Designing a nanobody against FlgN

The target is the flagellar export chaperone FlgN from Alteromonadaceae.

Target sequence: MSDMRDALNQQQQQLKQLSLVLENELALISARNADALMKLLEDKESLLNDIAEQDRLIARLYPAQEDKHAFEDDIQLIDKLLEECRYRTDINQKAVEQGQLRLAHLRNMIVESRAKESMTYDKTGQTHSGNKGKGISA

Starting nanobody, numbered sequentially: EVQLVESGGGLVQAGGSLGLSCSASGLTVSEYNMGWYRQAPGKQREFVARILSIGVPRYADTVKGRFTISRDNAKNTVYLQMNSLKPEDTAVYYCSSYRGILGEYWGQGTLVTVSS

Predicted starting complex, target first:
């Protein structure tokens, strides 16, 4: 019980941190500040690894919970935070692809960071923000 | 190579029901957050429903109580049962998948038309 609550709280904190990192990333892409962006991407990679580990922990803990309804609000918040982070990631990718960032090595780092997970673009190449919630960062 | 293939779209009368399927290959649906989005002509794509990797379903307010998302891990397939359909449910419905923040995949879409 408490292990599950702790795991969910930690992921919420990590996703809030990621949302701030993604906002800074867009600002640095727009400012074409390659040196600062490379430093931020190191922090982003570490945070993404931590989030992946936390997600695996939650997946291990959740099936054994007796009262799964006790976690519904936490899970809803995590789902909203995930959607916000996915939306910001898509915006940042488009900003790079539309040529706001001219340095080839920086473009490669941003693309490489997304390629850590398998992905296939749809025909439009985007996810719209129609369900962007008012999460903590909104 | 990951592929998501939607099926089950078609023409249905208002008040009717329709079941959509999303068959996945190249990924295991129980390891991903699987979902449905829809896009009507001239409108932005909008969230409909999602089943999280841990099995928890989430719904948009506009479909809650009418639509049910489920998955069959043995068939590697996600379903969207749509009941009490309205003309405003008319759209192309897309299957989506993601794991964590990245790793997003999309299907080609299936058209649902609800006639009044």
């Amino acid at each position: 019980m408490s292990d599950m609550r702790d795991a969910l709280n930690q992921q919420q904190q990590q996703l809030k941190q990621l949302s701030l990192v993604l906002e800074n990333e867009l600002a640095l892409i727009s400012a074409r500040n390659a040196d600062a962006l490379m430093k931020l991407l190191e922090d982003k990679e570490s945070l993404l690894n931590d989030i992946a580990e936390q997600d695996r922990l939650i997946a291990r803990l959740y099936p054994a919970q007796e009262d799964k309804h006790a976690f519904e609000d936490d899970i809803q918040l995590i789902d909203k935070l995930l959607e916000e982070c996915r939306y910001r990631t898509d915006i940042n990718q488009k900003a790079v692809e539309q040529g706001q960032l001219r340095l080839a090595h920086l473009r490669n780092m941003i693309v490489e960071s997304r390629a850590k997970e398998s992905m296939t673009y749809d025909k439009t190449g985007q996810t719209h923000s129609g369900n962007k919630g008012k999460g903590i960062s909104a | 190579e990951v592929q998501l293939v939607e099926s089950g779209g078609g023409l249905v009368q208002a008040g009717g029901s329709l079941g959509l399927s999303c068959s996945a290959s190249g990924l295991t649906v129980s390891e991903y957050n699987m979902g449905w989005y829809r896009q009507a002509p001239g409108k932005q794509r909008e969230f409909v429903a999602r089943i999280l990797s841990i099995g928890v379903p989430r719904y948009a307010d506009t479909v809650k109580g009418r639509f049910t998302i489920s998955r069959d891990n043995a068939k590697n397939t996600v379903y969207l049962q749509m009941n009490s359909l309205k003309p405003e449910d008319t759209a192309v419905y897309y299957c989506s998948s993601y794991r964590g923040i990245l790793g997003e995949y999309w299907g080609q879409g299936t058209l649902v038309t609800v006639s009044s």

All structures and binding outcomes here are computed predictions, and none has been checked by experiment.

Q: Is a gain, a loss or no change predicted from changing the binder's isoleucine 54 to asparagine?

A: A predicted loss. In CDR2, Ile54 rests against the target's Ala59, Tyr62 and Ile75, whereas the variant cannot be placed reliably. A polar amide probably suits this hydrophobic patch poorly. The starting design remains the reference, the best design so far.

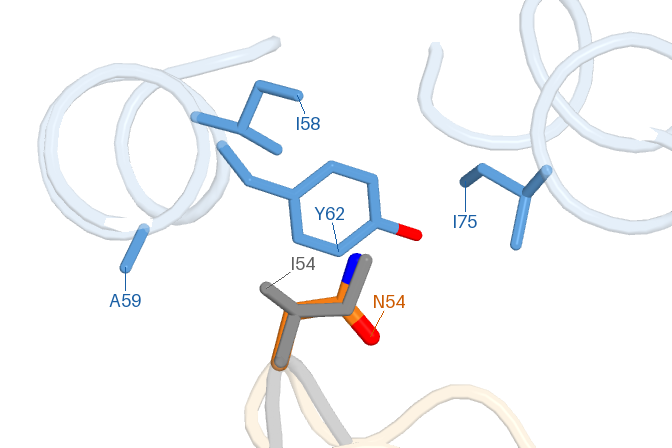
Isoleucine 54 to asparagine, overlaid on the earlier pose near Ala59, Tyr62 and Ile75, with the old side chain gray, the new one orange and target residues blue. In every panel, a dashed line is a polar contact in that particular model; some don't hold up in repeat predictions, and the text doesn't count them.

Q: Does changing tyrosine 98 to tryptophan in CDR3 leave predicted affinity intact?

A: No, predicted affinity drops. Tyr98 hydrogen-bonds to the target's Asp79 and lies against its Arg86. With tryptophan, no dependable pose emerges, perhaps because the larger ring does not fit. Tyrosine stays.

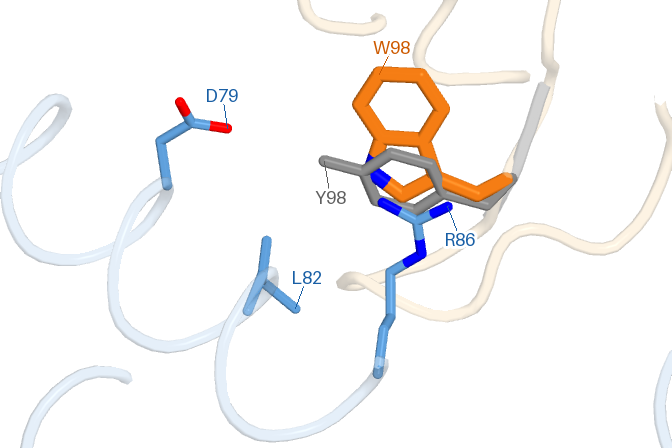
Tyrosine 98 to tryptophan, overlaid on the earlier pose near target Asp79, Leu82 and Arg86.

Q: With glycine 103 to histidine and tyrosine 105 to isoleucine, both in CDR3, is the binder predicted to become less sticky?

A: No, it is predicted to be about equally sticky. Gly103 grazed target residues 117 to 119, while Tyr105 hydrogen-bonded to the target's Ser118 backbone and touched Thr120. Neither replacement holds a contact, but the binder shifts, bringing its Arg99 and Leu102 against the target's Ala52 and Leu48. Gains and losses may cancel. The reference is unchanged.

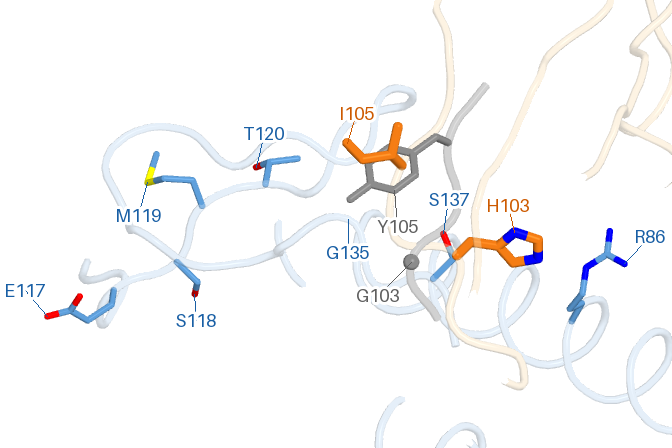
Glycine 103 to histidine and tyrosine 105 to isoleucine, with target Glu117, Ser118, Met119 and Thr120.

Q: Gain, loss or no change in predicted binding from serine 53 to arginine in CDR2 with leucine 102 to aspartate in CDR3?

A: A predicted gain. Ser53 had no lasting contact, but in a shifted pose Arg53 forms a salt bridge with the target's Asp55. Asp102 gives up leucine's packing against the target's Arg114 and Glu117. The new charge pair is a plausible cause, though the substitutions are not tested separately. Both enter the reference.

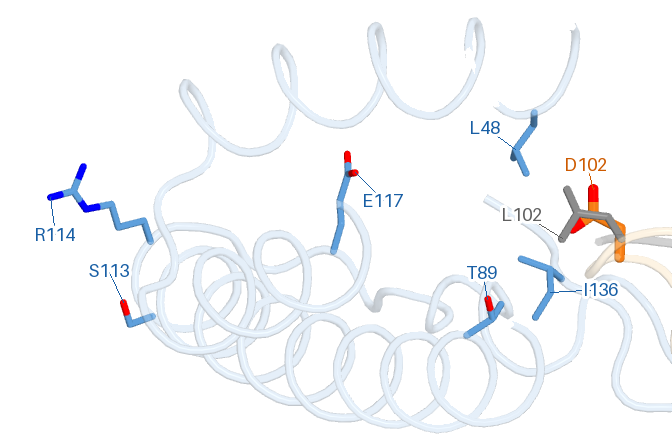
Leucine 102 to aspartate, with target Leu48, Arg114 and Glu117.

Q: Does predicted affinity survive arginine 53 to tyrosine together with tyrosine 98 to arginine?

A: No, it is predicted to fall sharply, and the binder's placement becomes uncertain. The pair removes the salt bridge to the target's Asp55 and puts a positive charge where Tyr98 lay against the target's positive Arg86. Either could hurt, and neither is kept.

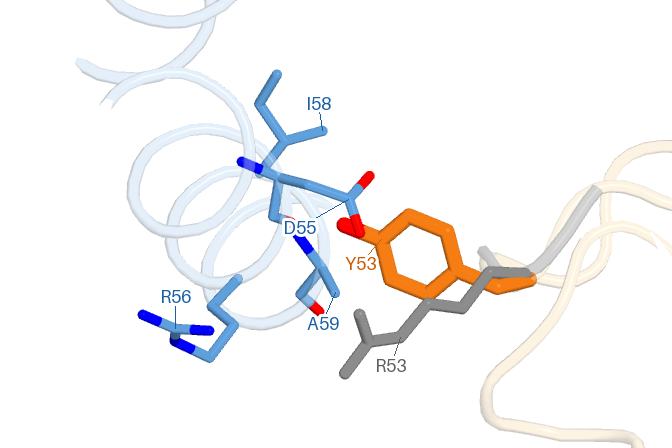
Arginine 53 to tyrosine, overlaid on the earlier pose near target Asp55, Arg56 and Ala59.

Q: Is the binder predicted to lose stickiness with arginine 58 to asparagine in CDR2 and isoleucine 101 to glutamate in CDR3?

A: Yes, it is predicted to be far less sticky, with no trustworthy pose. Arg58 touched the target's Gln76 and paired with its Asp79, while Ile101 nestled against its Leu18, Leu48, Cys85 and Arg86. Losing a salt bridge and placing a charge among leucines both look costly. The reference stands.

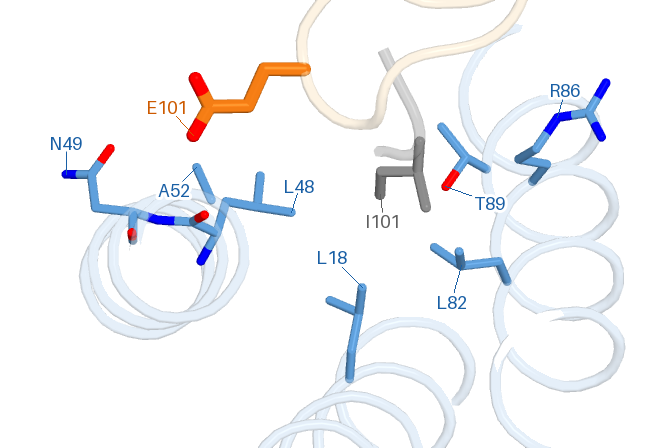
Isoleucine 101 to glutamate, overlaid on the earlier pose near target Leu18, Leu48 and Arg86.

Q: What does the prediction give for arginine 99 to aspartate with glutamate 104 to threonine, both in CDR3: gain, loss or no change?

A: A predicted gain. Arg99 had no stable partner, whereas Asp99 forms a salt bridge with the target's Arg56. Thr104 gives up glutamate's bridge to the target's Arg86. The pose also moves, letting the binder's Asn33 hydrogen-bond to the target's Asp55, so the benefit may lie in the overall rearrangement. This candidate becomes the reference.

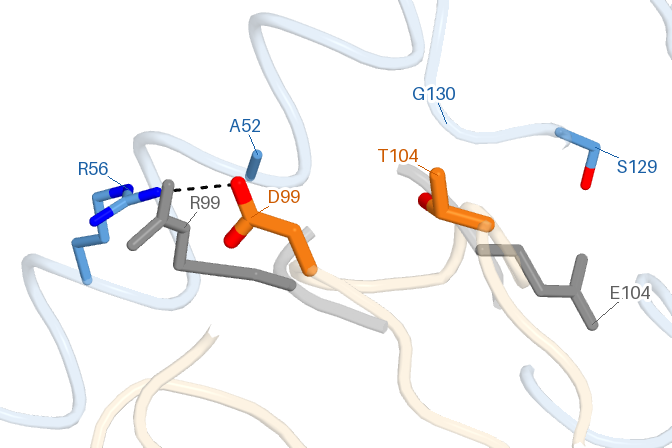
Arginine 99 to aspartate and glutamate 104 to threonine, with the old binder overlaid on the new pose near target Ala52 and Arg56.

Q: Do isoleucine 101 to proline and aspartate 102 to leucine leave predicted affinity intact?

A: No, predicted affinity drops. Pro101 keeps much of isoleucine's hydrophobic packing, including the target's Leu15, Leu18, Ile51 and Leu82, and Leu102 settles against its Leu48. However, position 101 loses its backbone hydrogen bond to the target's Arg86, and the shifted binder loses Asn33's bond to Asp55. Proline's rigid backbone may contribute. Neither substitution is kept.

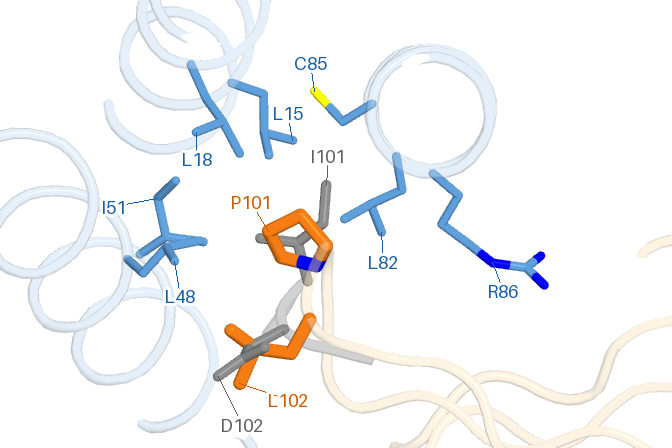
Isoleucine 101 to proline and aspartate 102 to leucine, with target Leu15, Leu18, Leu48 and Arg86.

Q: With arginine 50 to histidine in CDR2, does modelled binding become less sticky?

A: Yes, less sticky in the prediction. Arg50 forms salt bridges with the target's Asp79 and Glu83 and lies against its Leu82. Histidine manages only a hydrogen bond to Asp79, and the pose slips. Shorter and mostly uncharged, it probably cannot span these acids. Arginine stays.

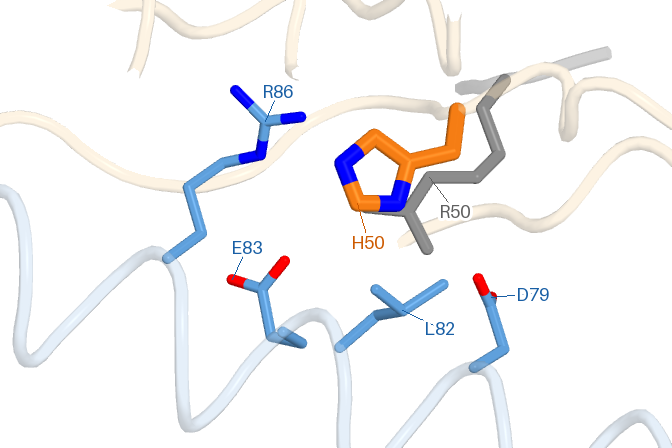
Arginine 50 to histidine, with target Asp79, Leu82 and Glu83.

Q: Is a gain, a loss or no change expected from asparagine 33 to tyrosine in CDR1?

A: A large predicted gain. Tyrosine preserves the hydrogen bond to the target's Asp55 and adds packing against its Leu82. As the pose adjusts, the binder's Arg53 and Ile54 also close in on Asp55, and Arg53 leaves the like-charged target Arg56. The ring seems to add hydrophobic contact without sacrificing the polar one. Tyr33 joins the reference.

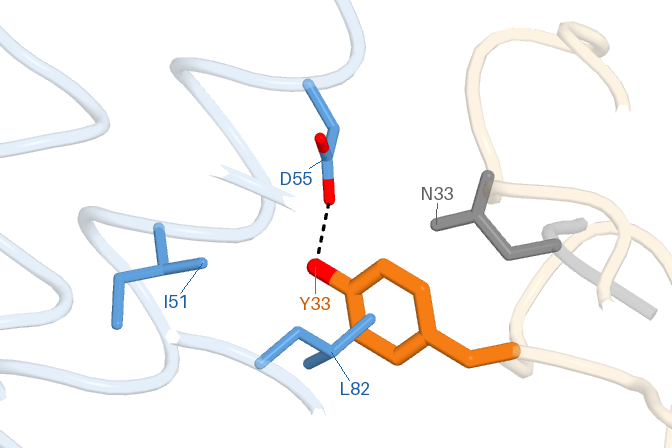
Asparagine 33 to tyrosine, with target Ile51, Asp55 and Leu82.

Q: Does tyrosine 98 to serine preserve predicted affinity?

A: No, predicted affinity drops steeply. In this reference, Tyr98 lies against the target's Leu82, Cys85, Arg86 and Thr89, hydrogen-bonding to Thr89 and the Cys85 backbone. Serine holds none of these contacts, and the binder moves. A hydroxyl without the ring appears insufficient, so tyrosine stays.

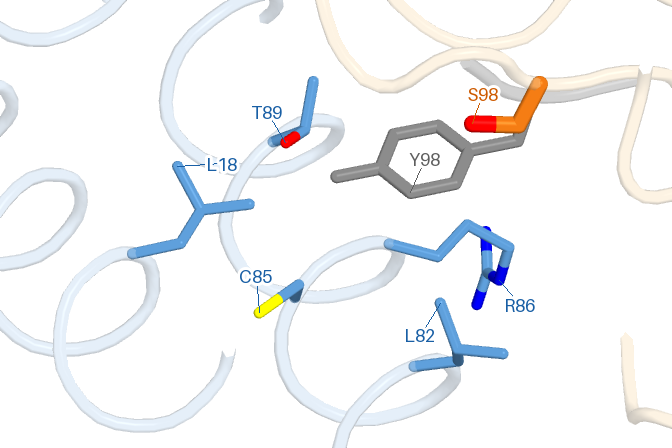
Tyrosine 98 to serine, with target Leu82, Cys85, Arg86 and Thr89.

Q: Do arginine 53 to leucine and isoleucine 54 to glutamate make the binder less sticky in the prediction?

A: Yes, it is predicted to be much less sticky. Leu53 only brushes the target's Asp55, losing the salt bridge and the contact with Ala52. Glu54 retains the target's Ala59 but loses Asp55 and Ile58. Removing a positive charge and adding a negative one near Asp55 is probably unfavorable. The candidate is set aside.

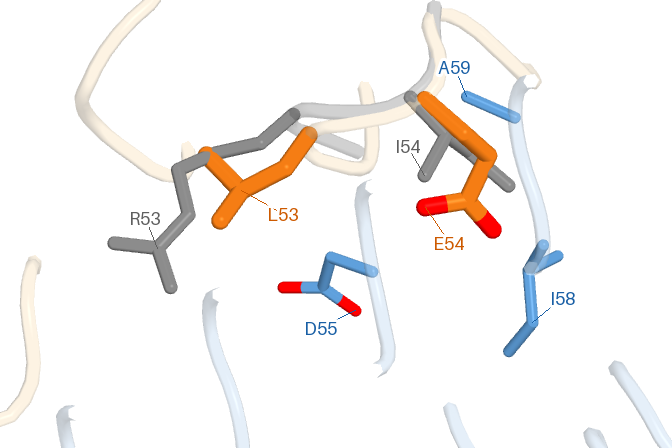
Arginine 53 to leucine and isoleucine 54 to glutamate, with the old binder overlaid on the new pose near target Asp55, Ile58 and Ala59.

Q: Gain, loss or no change in computed binding from aspartate 102 to leucine with threonine 104 to glutamate?

A: A large predicted loss, although both are the starting residues. Position 102 has little contact either way. Thr104 by now hydrogen-bonds to the target's Arg86 and Asp90. Glutamate forms a salt bridge with Arg86 but loses the bonds to Asp90 and brings a like charge close to it. That may outweigh the bridge, though leucine's share is unknown. The reference holds.

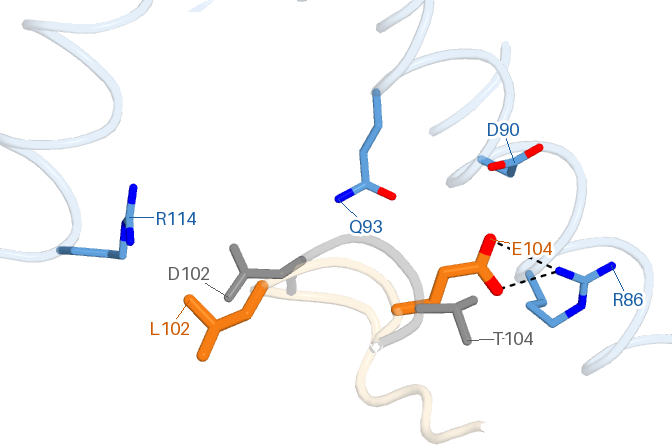
Aspartate 102 to leucine and threonine 104 to glutamate, with target Arg86, Asp90 and Gln93.

Q: On the present reference, do arginine 53 to tyrosine and tyrosine 98 to arginine leave predicted affinity intact?

A: No, predicted affinity again falls heavily, and no reliable pose is found. The pair removes Arg53's bridge to the target's Asp55 and the ring lying between its Leu82 and Thr89. The changes accepted since the earlier attempt do not rescue it, and it is dropped.

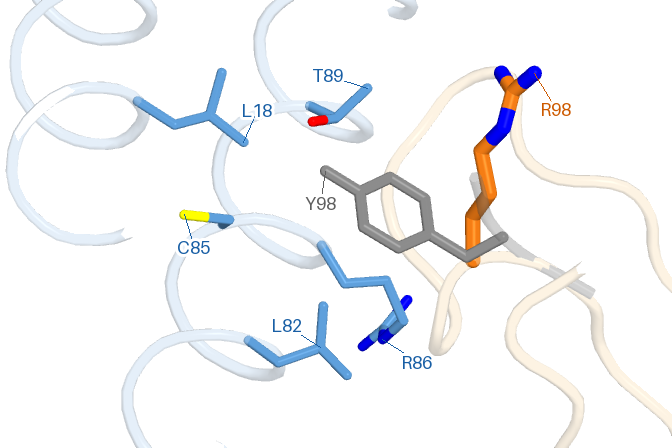
Tyrosine 98 to arginine, overlaid on the earlier pose near target Leu82, Cys85, Arg86 and Thr89.

Q: With valine 56 to threonine and arginine 58 to serine, both in CDR2, is the binder expected to be less sticky?

A: Yes, far less sticky by prediction. Position 56 trades the target's Tyr62 for Ile75. Ser58 hydrogen-bonds to the target's Asp79 but loses arginine's salt bridge to Glu72 and its packing against Ile75. Lost reach and charge could explain this, as could a more polar position 56. Neither is carried forward.

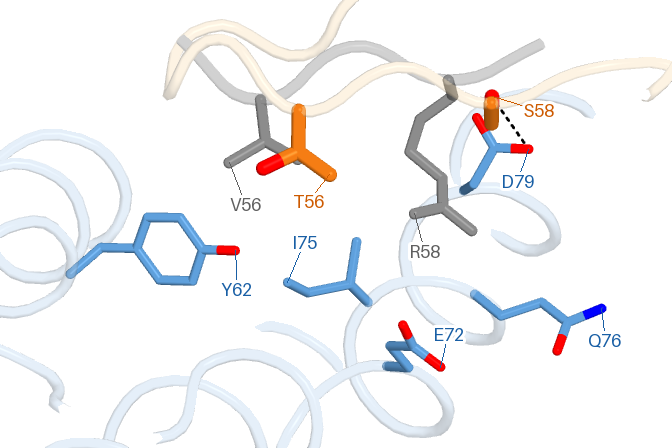
Valine 56 to threonine and arginine 58 to serine, with target Tyr62, Glu72, Ile75 and Asp79.

Q: Do arginine 53 to tyrosine and isoleucine 101 to arginine bring a predicted gain, loss or no change?

A: A predicted loss. Ile101 only skimmed the target's Lys44 and Leu48, whereas Arg101 pairs with its Glu45, hydrogen-bonds to Asn49 and leans on Leu48. Tyr53 touches the target's Asp55, Arg56 and Ala59 but forms no salt bridge. The added contacts apparently fail to repay that loss, and the reference is retained.

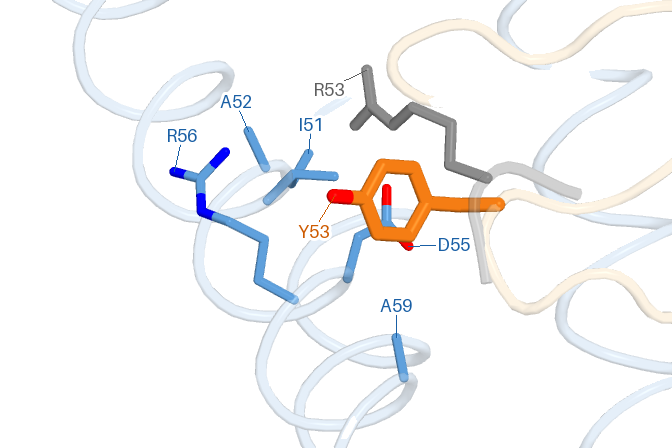
Arginine 53 to tyrosine, with target Ala52, Asp55, Arg56 and Ala59.

Q: Is predicted affinity intact after tyrosine 98 to phenylalanine with aspartate 99 to lysine?

A: Yes, predicted affinity is about the same. Phe98 loses the hydrogen bonds but still lies against the target's Leu82, Arg86 and Thr89, suggesting that the ring matters more than the hydroxyl. Position 99, no longer in a salt bridge in this reference, just grazes the target's Leu48 with either charge. The reference is unchanged.

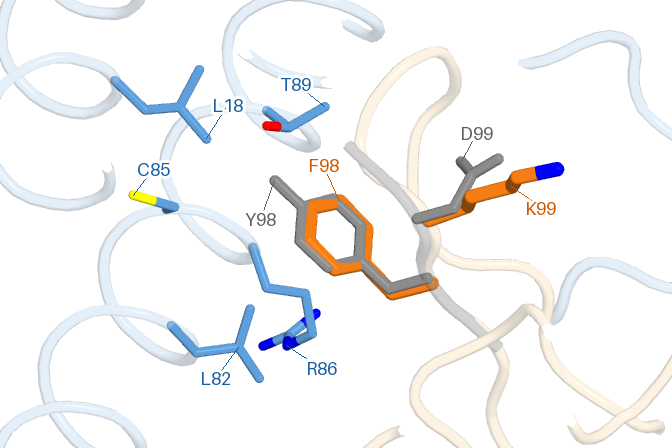
Tyrosine 98 to phenylalanine and aspartate 99 to lysine, with target Leu82, Cys85, Arg86 and Thr89.

The best design overall carries asparagine 33 to tyrosine, serine 53 to arginine, arginine 99 to aspartate, leucine 102 to aspartate and glutamate 104 to threonine. It is predicted to bind far better than the start, with a confidently modelled interface.

Final sequence: EVQLVESGGGLVQAGGSLGLSCSASGLTVSEYYMGWYRQAPGKQREFVARILRIGVPRYADTVKGRFTISRDNAKNTVYLQMNSLKPEDTAVYYCSSYDGIDGTYWGQGTLVTVSS

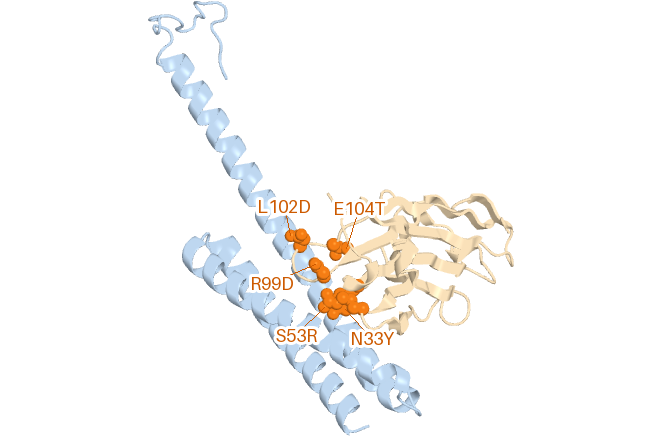
The final complex, with the target pale blue, the binder pale orange and side chains that differ from the start as orange spheres.

The predictions favor a binder that meets the acids on FlgN's helices with long, positive side chains: Arg50 for the target's Asp79 and Glu83, Arg53 for Asp55, and Arg58 for Glu72. Only Arg50 is tested alone, but every candidate that removes one of these arginines fares worse.

They also favor aromatic rings around the target's Leu82. The binder's Tyr33 packs there while bonding to Asp55, and position 98 suits tyrosine or, apparently, phenylalanine. Hydrophobic Ile54 and Val56 cover the target's Ile58, Ala59 and Tyr62. Small, neutral Thr104 bonds to the target's Arg86 and Asp90, and framework Tyr37 to its Glu83 and Arg86.

The predictions argue against a polar residue at binder position 54, histidine at 50, and serine or tryptophan at 98. With less certainty, since these come from paired substitutions, they also discourage arginine at 98, leucine back at 102 and a negative charge at 104 beside the target's Asp90.